Biochemist: The target is a bacterial dinitrogenase iron-molybdenum cofactor protein, with the sequence MRKLLIPIQGDFVAPRFDLATEIFMARFENGEVVGEPKTIIMERPSDEGLCQMIVEEHITDVVCGGIEELHYNFLVWKKVKVLDGIIGGWQMALEKALSGRLQQGEILQQNSDEPLSL

The starting minibinder is SKLQYLKTLIYILQTEIDFLEVAKNEKKFHGANLYLKAFGKFKKEFEKKYGVKLPKLKGLSIDEQIKELKKRLKEQKKEYKKEKKKAKKKQ

The two are predicted to dock like this:
């Protein structure tokens, strides 16, 4: 059973893991979300709180933007797969992560506009 | 759309500030070189998509760059609130 966590900021993957307050979580299997995803709102940023949440929620996969080496190494030591350096829309990041096509440092576009529409 | 432009610009400005603050505090992201390269490309694509030029603040100290970026961020957040309010009134 895989469980994915993405720190987010509005439509985007949060630029800093340690400053995120919106935390998306979903279980997934065979490239698809299973059950109900949820977004947890932290009252304030807490790198220690987020790392503890990852352990307590049995997260197997993290997709994030910038993450300090200390936190990266901790999560890897806890056997969490970390795909960091992700830039762009978090929903596209989710889709690519579920299909195994997300790579470290990948640039994701927010696909919300038609070329001519506005 | 104007809303999407503003959301993306706000994200870019916040990301710039966050990275400068990490550098100022002598911290490093894991894979920082790859992240910086990706962010640079993201900014170039944004400029091309919207026909704009992002601020060039080289020549300023890190503190001055952060201050200017925070000023611009505040201005764009105000504009976003205005545009979001306009979009709701269209109903």

Structural biologist: All structures and outcomes here are computed predictions, so real binding may differ.

Biochemist: True or false: T15K+H30F+Y35F would outperform the starting design in binding the target.

Structural biologist: False, it is predicted to underperform badly, with no reliable placement on the target. Originally, the binder's loop residue His30 hydrogen-bonds to target Asp84, while Tyr35 in helix 2 bonds to the target's Pro15 backbone. Phenylalanine can make neither side-chain bond, and Lys15 puts charge where threonine met that proline. Any of these could be responsible.

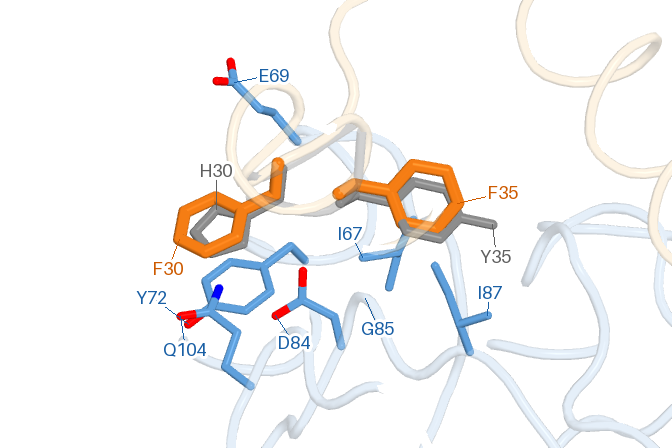
H30F and Y35F near target Tyr72, Asp84 and Ile87, with old side chains gray, new ones orange and target residues blue. Here and below, any dashes link polar atoms that lie close in one sampled model; the text goes by what most predictions agree on, which may be fewer bonds.

Biochemist: Would Y11R+F29I+I62V outcompete the incumbent, still our starting design?

Structural biologist: No, plausibly it would lose by a wide margin. The binder's Tyr11, in helix 1, lies against target Phe12, Pro15 and Ile87 and bonds to the Gly88 backbone. Arginine keeps only Phe12, probably suiting this greasy patch poorly. The binder's Ile29 also loses target Arg16, while position 62 stays outside the interface.

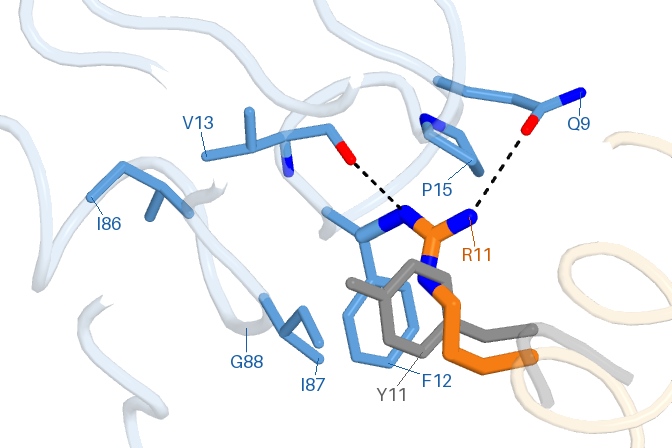
Y11R beside target Phe12, Pro15, Ile87 and Gly88.

Biochemist: Judge Q4Y+T15I+E45V: does binding drop?

Structural biologist: No, predicted binding climbs, making this the new incumbent. The binder's Tyr4 keeps glutamine's contact with target Asp113 and adds a hydrogen bond to Gln110. Ile15 offers target Pro15 a more hydrophobic partner than threonine, and Val45 settles against target Gln109, where glutamate only grazed Ile107. The three share the credit.

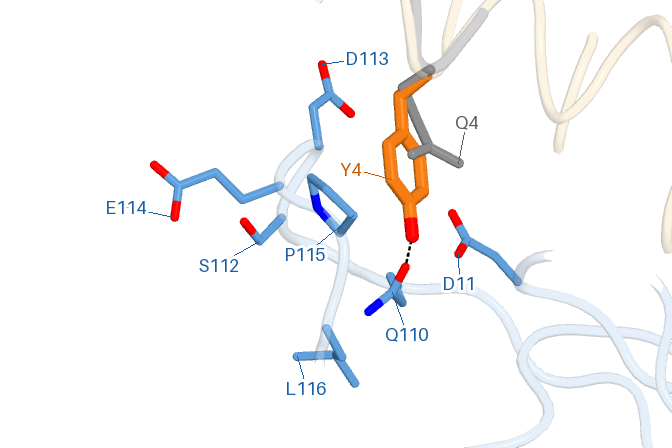
Q4Y near target Gln110 and Asp113.

Biochemist: How does Y11L+A38K+F42I look for binding?

Structural biologist: Very poor; modelled binding deteriorates sharply. The binder's Leu11 retains only target Phe12, losing tyrosine's other packing and its backbone hydrogen bonds, so hydrophobicity alone seems insufficient. In helix 2, Lys38 gains a bond to the target's Gly105 backbone, while the smaller Ile42 lets go of target Gln109.

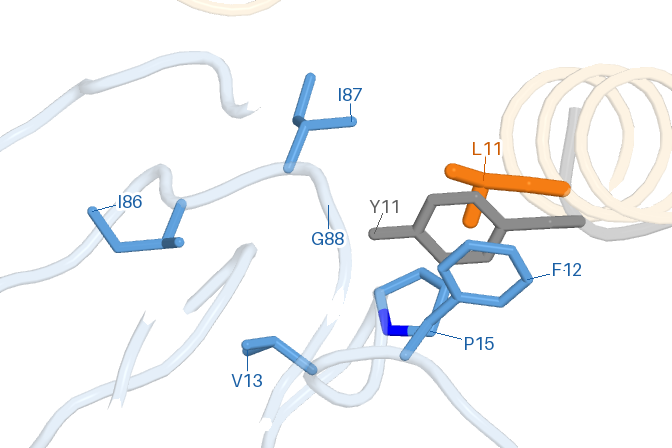
Y11L beside target Phe12, Val13, Pro15 and Gly88.

Biochemist: Tighter or looser binding after Q14K+V22P?

Structural biologist: Looser, by prediction. The binder's Lys14 reaches target Gln9, which glutamine only brushed, but Pro22 largely gives up valine's contact with target Arg16. Proline also lacks the backbone NH that helices rely on, so it may disturb helix 1.

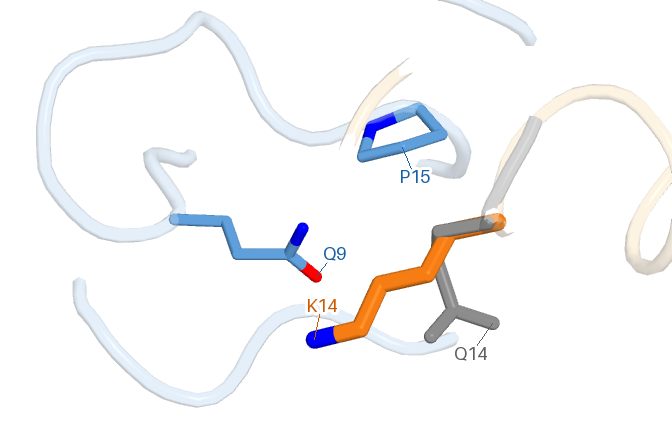
Q14K near target Gln9 and Pro15.

Biochemist: Does Q14M+K28E+L34A cost us anything in binding?

Structural biologist: Yes, some binding is expected to go. The binder's Met14 gains contact with target Gln9. Glu28 preserves the loop's backbone bond to target Glu69 but brings like charges together, and Ala34 is too short for leucine's contacts with target Gln104 and Gly105. Either could hurt.

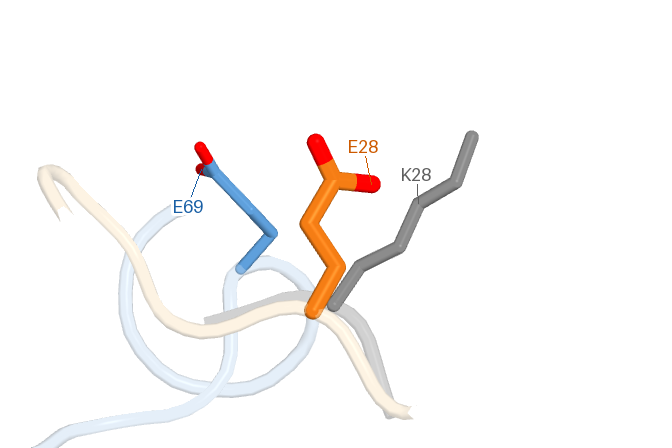
K28E next to target Glu69.

Biochemist: True or false: Q14L+F29Y would outperform the incumbent.

Structural biologist: False, it is predicted to underperform. The binder's Leu14 remains as peripheral as glutamine. Tyr29 keeps target Gly66, Ile67 and Glu68 but loses Arg16, and its hydroxyl finds no hydrogen-bond partner on the target. Whether that explains the decline is uncertain.

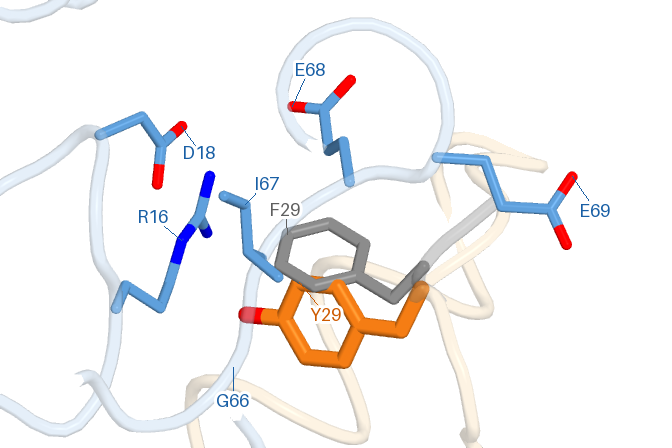
F29Y among target Arg16, Gly66, Ile67 and Glu68.

Biochemist: Would E21D+F29L+K49V outcompete the incumbent?

Structural biologist: Plausibly not; they look evenly matched, and the incumbent stays. The binder's Leu29 keeps target Ile67 and Glu68 but sheds Arg16 and Gly66. Val49 forfeits lysine's salt bridge to target Asp113 and bond to Gln110, while Asp21, like glutamate, only skims target Arg16. Those lost contacts appear dispensable here.

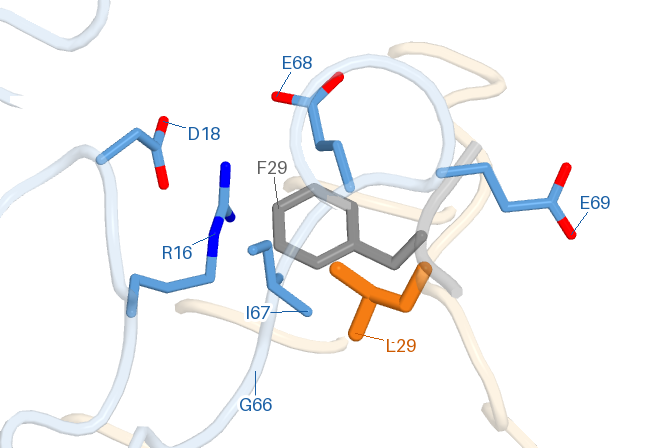
F29L near target Arg16, Ile67 and Glu68.

Biochemist: Judge F29W+F42W: does binding drop?

Structural biologist: Yes, it drops in the model. The binder's Trp29 keeps target Arg16 but loses Glu68. Trp42 stays on target Ile87 and Ile107, trading Gln109 for Gly88 and Gln110. The bulkier rings may unsettle their neighbours, since binder Leu34 and Tyr35 both lose some packing.

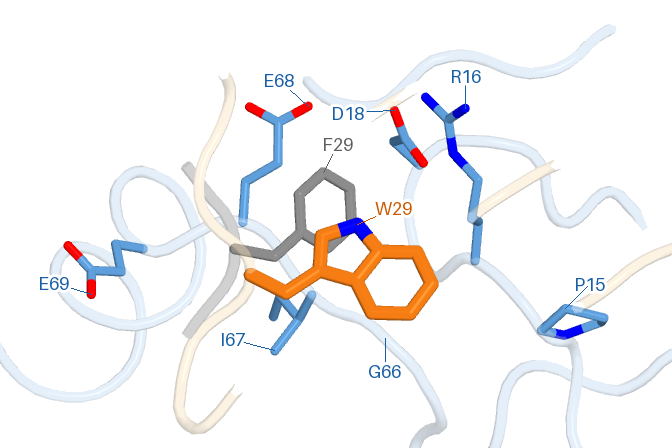
F29W near target Arg16, Gly66 and Ile67.

Biochemist: How does K7H+Y35S look for binding?

Structural biologist: Very poor; predicted binding falls steeply. The binder's Tyr35 covers target Gly65, Gly66, Gly85 and Ile87, and serine leaves that surface nearly bare. Glycines expose their backbone, which probably suits a broad, flat ring. His7 also loses lysine's salt bridge to target Asp11, though it touches Phe12.

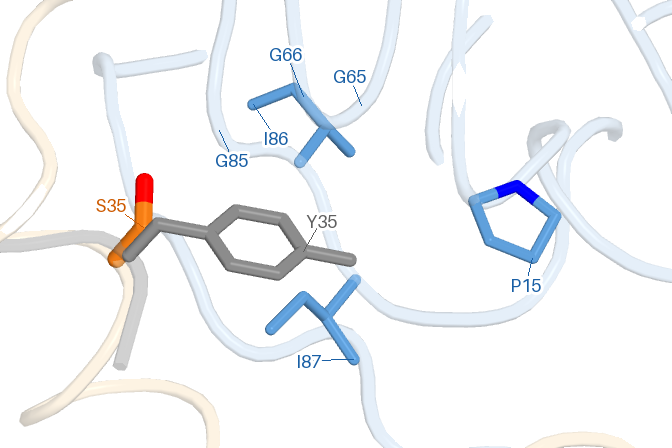
Y35S facing target Gly65, Gly66, Gly85 and Ile87.

Biochemist: Tighter or looser binding after D18S+K43M?

Structural biologist: Tighter, the model suggests, and both mutations carry forward into a new incumbent. The binder's Ser18 still rests against target Arg16, without the backbone hydrogen bond seen with aspartate. Binder Glu21 now forms a salt bridge with that arginine, Gln14 bonds to target Gln9, and Tyr35 regains its bond to the target's Pro15 backbone. Position 43 has no lasting target contact either way. The benefit may be indirect, and neither mutation can claim it alone.

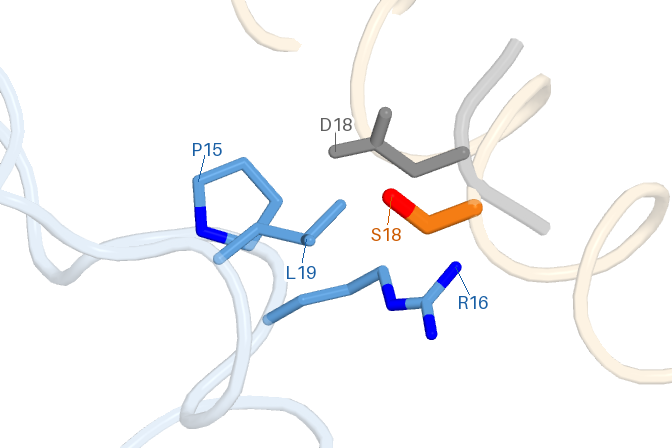
D18S beside target Pro15 and Arg16.

Biochemist: Does I15T+L34I+V45E cost us anything in binding?

Structural biologist: Yes, computed binding weakens. Two mutations restore starting residues: the binder's Thr15 scarcely reaches target Pro15, where isoleucine sat snugly, while Glu45 still meets target Gln109. Ile34, branched closer to the backbone than leucine, keeps target Gln104 but loses Gly105. Thinner hydrophobic packing is a plausible cause.

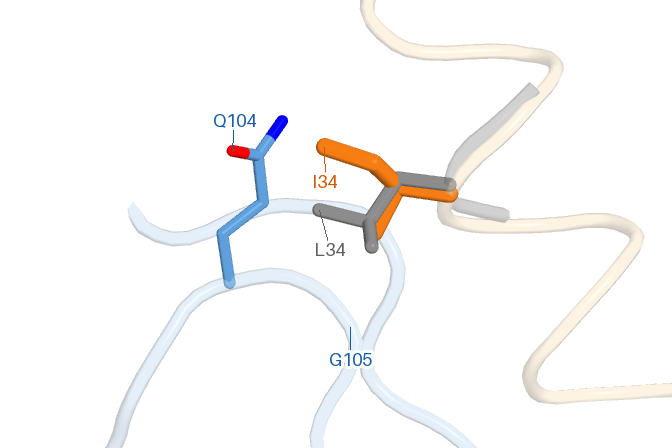
L34I near target Gln104 and Gly105.

Biochemist: True or false: K7M+Y11F would outperform the incumbent.

Structural biologist: False, it is expected to fall far short. The binder's Phe11 still covers target Phe12, Pro15 and Ile87, but without the hydroxyl, the bonds to the Val13 and Gly88 backbone disappear. Met7 touches target Asp11, Phe12 and Pro115 but cannot form lysine's salt bridge. These polar links seem important, though their effects are inseparable here.

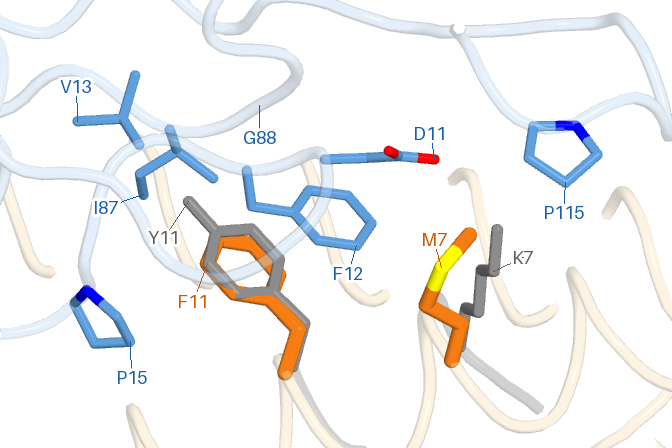
Y11F and K7M near target Asp11, Phe12, Val13 and Gly88.

Biochemist: Would K27R+A38L outcompete the incumbent?

Structural biologist: No, plausibly it would lose. The binder's Arg27 keeps the loop's salt bridge to target Glu68 but approaches the likewise positive Arg16. Leu38 adds target Ile107 to alanine's Gly105 contact, while binder Leu34 and Val45 lose contacts. Repulsion or crowding could be responsible.

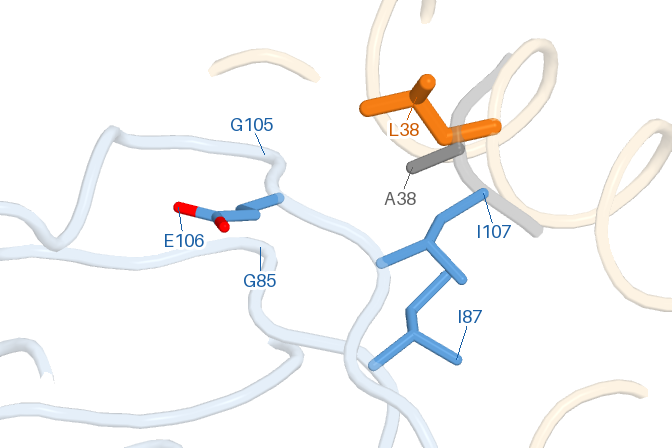
A38L near target Gly105 and Ile107.

Biochemist: Judge T8Y+F29K+H30N: does binding drop?

Structural biologist: Yes, drastically in the prediction, which yields no trustworthy arrangement of the complex. The binder's Phe29 had nestled against target Arg16, Gly66 and Ile67, and His30 against Glu69 and Tyr72. Losing both rings may undo the loop's fit. Tyr8 also adds bulk where threonine just grazed target Phe12.

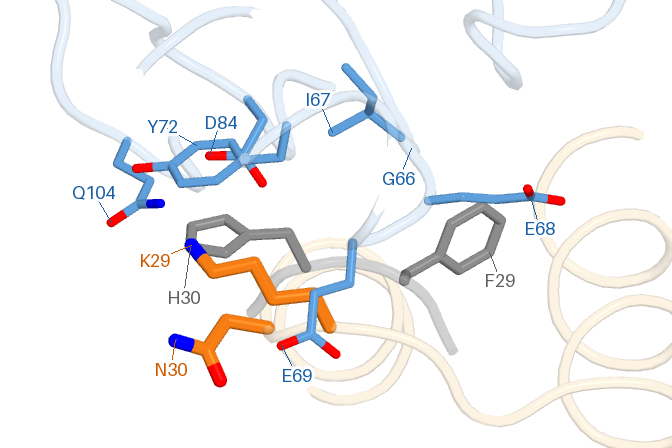
H30N and F29K near target Ile67, Glu69, Tyr72 and Asp84.

Biochemist: How does S18P+Y35F+Y50Q look for binding?

Structural biologist: Very poor; modelled binding deteriorates greatly. The binder's Phe35 keeps target Gly85 and Ile87 but loses tyrosine's backbone bonds to Pro15 and Gly66, along with its cover of Gly65 and Gly66. The hydroxyl may hold the ring in place. However, Pro18, still touching target Arg16, could distort helix 1. Gln50 loses only a faint contact with target Asp113.

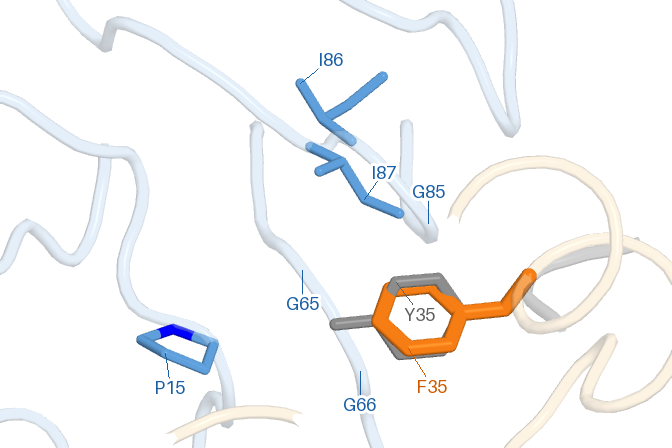
Y35F near target Pro15, Gly66, Gly85 and Ile87.

Biochemist: Tighter or looser binding after L34A+V45R?

Structural biologist: Looser, as computed. The binder's Ala34 again abandons target Gln104 and Gly105, while Arg45 meets target Gln109 as valine did. Both designs containing L34A decline, which points toward the missing leucine without isolating it.

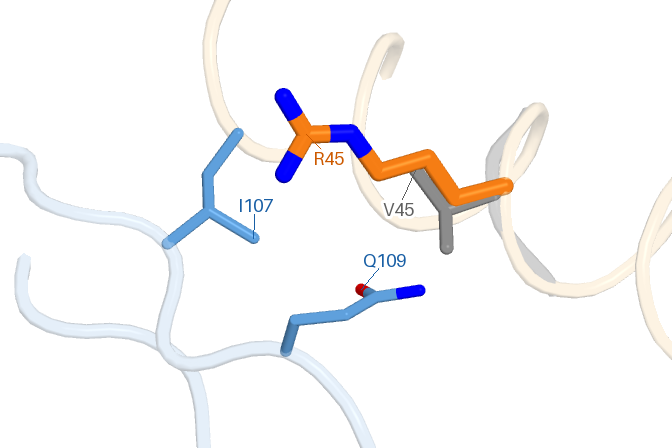
V45R near target Ile107 and Gln109.

Biochemist: Does E21V+F39H cost us anything in binding?

Structural biologist: No cost; predicted binding holds, and the incumbent stays. The binder's Val21 gives up the salt bridge to target Arg16, and His39 mostly withdraws from target Ile87. Binder Ile15 and Ala38 now contact that isoleucine, perhaps compensating. The salt bridge apparently isn't essential.

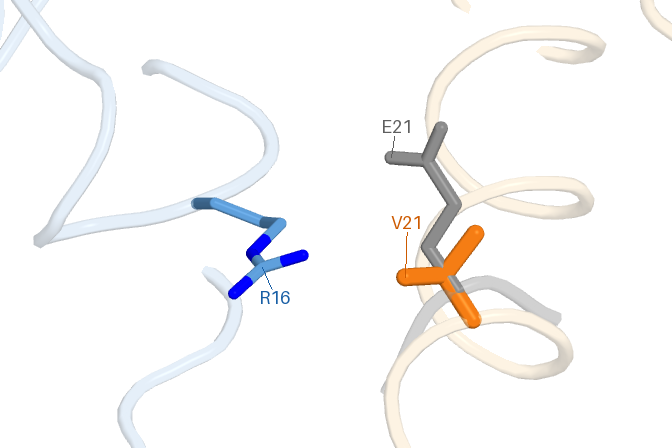
E21V beside target Arg16.

Biochemist: True or false: T8V+Y11A+H30R would outperform the incumbent.

Structural biologist: False, it is predicted to underperform severely, and the binder shifts position. Its Arg30 keeps the backbone bond to target Ile67 and forms salt bridges with Glu69 and Asp84. But Ala11 loses all of tyrosine's contacts, Val8 moves to target Leu118, and binder Lys27 separates from target Glu68. The new charge pairs apparently cannot replace the tyrosine.

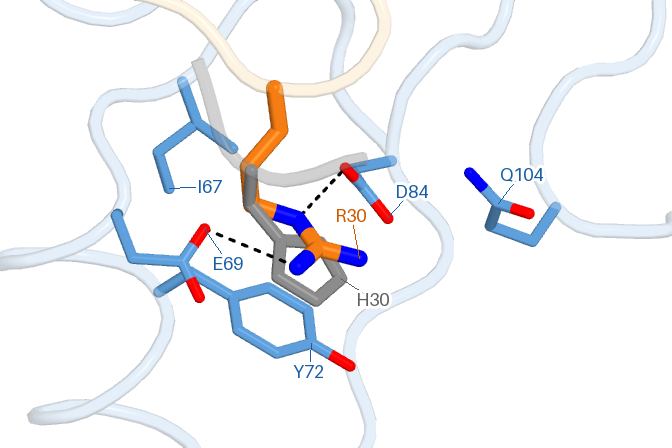
H30R near target Glu69, Tyr72 and Asp84.

Biochemist: Which design comes out best overall?

Structural biologist: The one carrying Q4Y+T15I+D18S+K43M+E45V, which has a confidently modelled interface and is predicted to bind better than the start: SKLYYLKTLIYILQIEISFLEVAKNEKKFHGANLYLKAFGKFMKVFEKKYGVKLPKLKGLSIDEQIKELKKRLKEQKKEYKKEKKKAKKKQ

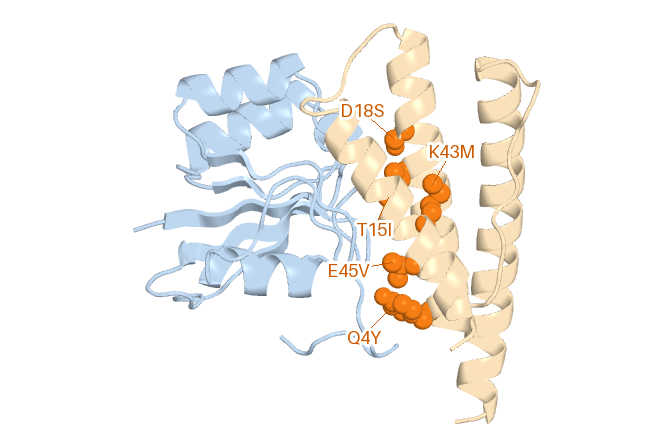
The final complex, with the target pale blue, the binder pale orange and side chains differing from the start as orange spheres.

Biochemist: What does this target want from a binder?

Structural biologist: The predictions favor tyrosines at binder positions 11 and 35, pairing flat rings with hydrogen bonds to exposed target backbone. Tyr11 covers the target's Phe12, Pro15 and Ile87, and Tyr35 its glycine-rich surface. Every design replacing either fares far worse, even with phenylalanine, though always alongside other mutations. The same goes for binder His30, by target Tyr72 and Asp84, and Lys7, paired with target Asp11.

Around these, they favor hydrophobic binder residues of fitting size: Ile15 on target Pro15, phenylalanine or leucine at 29 on target Ile67, Leu34 on target Gln104 and Gly105, and Phe42 on target Ile87 and Ile107. Binder Tyr4, Ser18, Met43 and Val45 belong to the improving combinations, while positions 21, 39 and 49 appear more forgiving.

They lean against prolines in helix 1, shrinking Leu34, enlarging the side chains at 29, 38 or 42, and placing like charges near target Glu69 or Arg16. Above all, they favor keeping the two tyrosines' packing and backbone bonds over adding contacts elsewhere.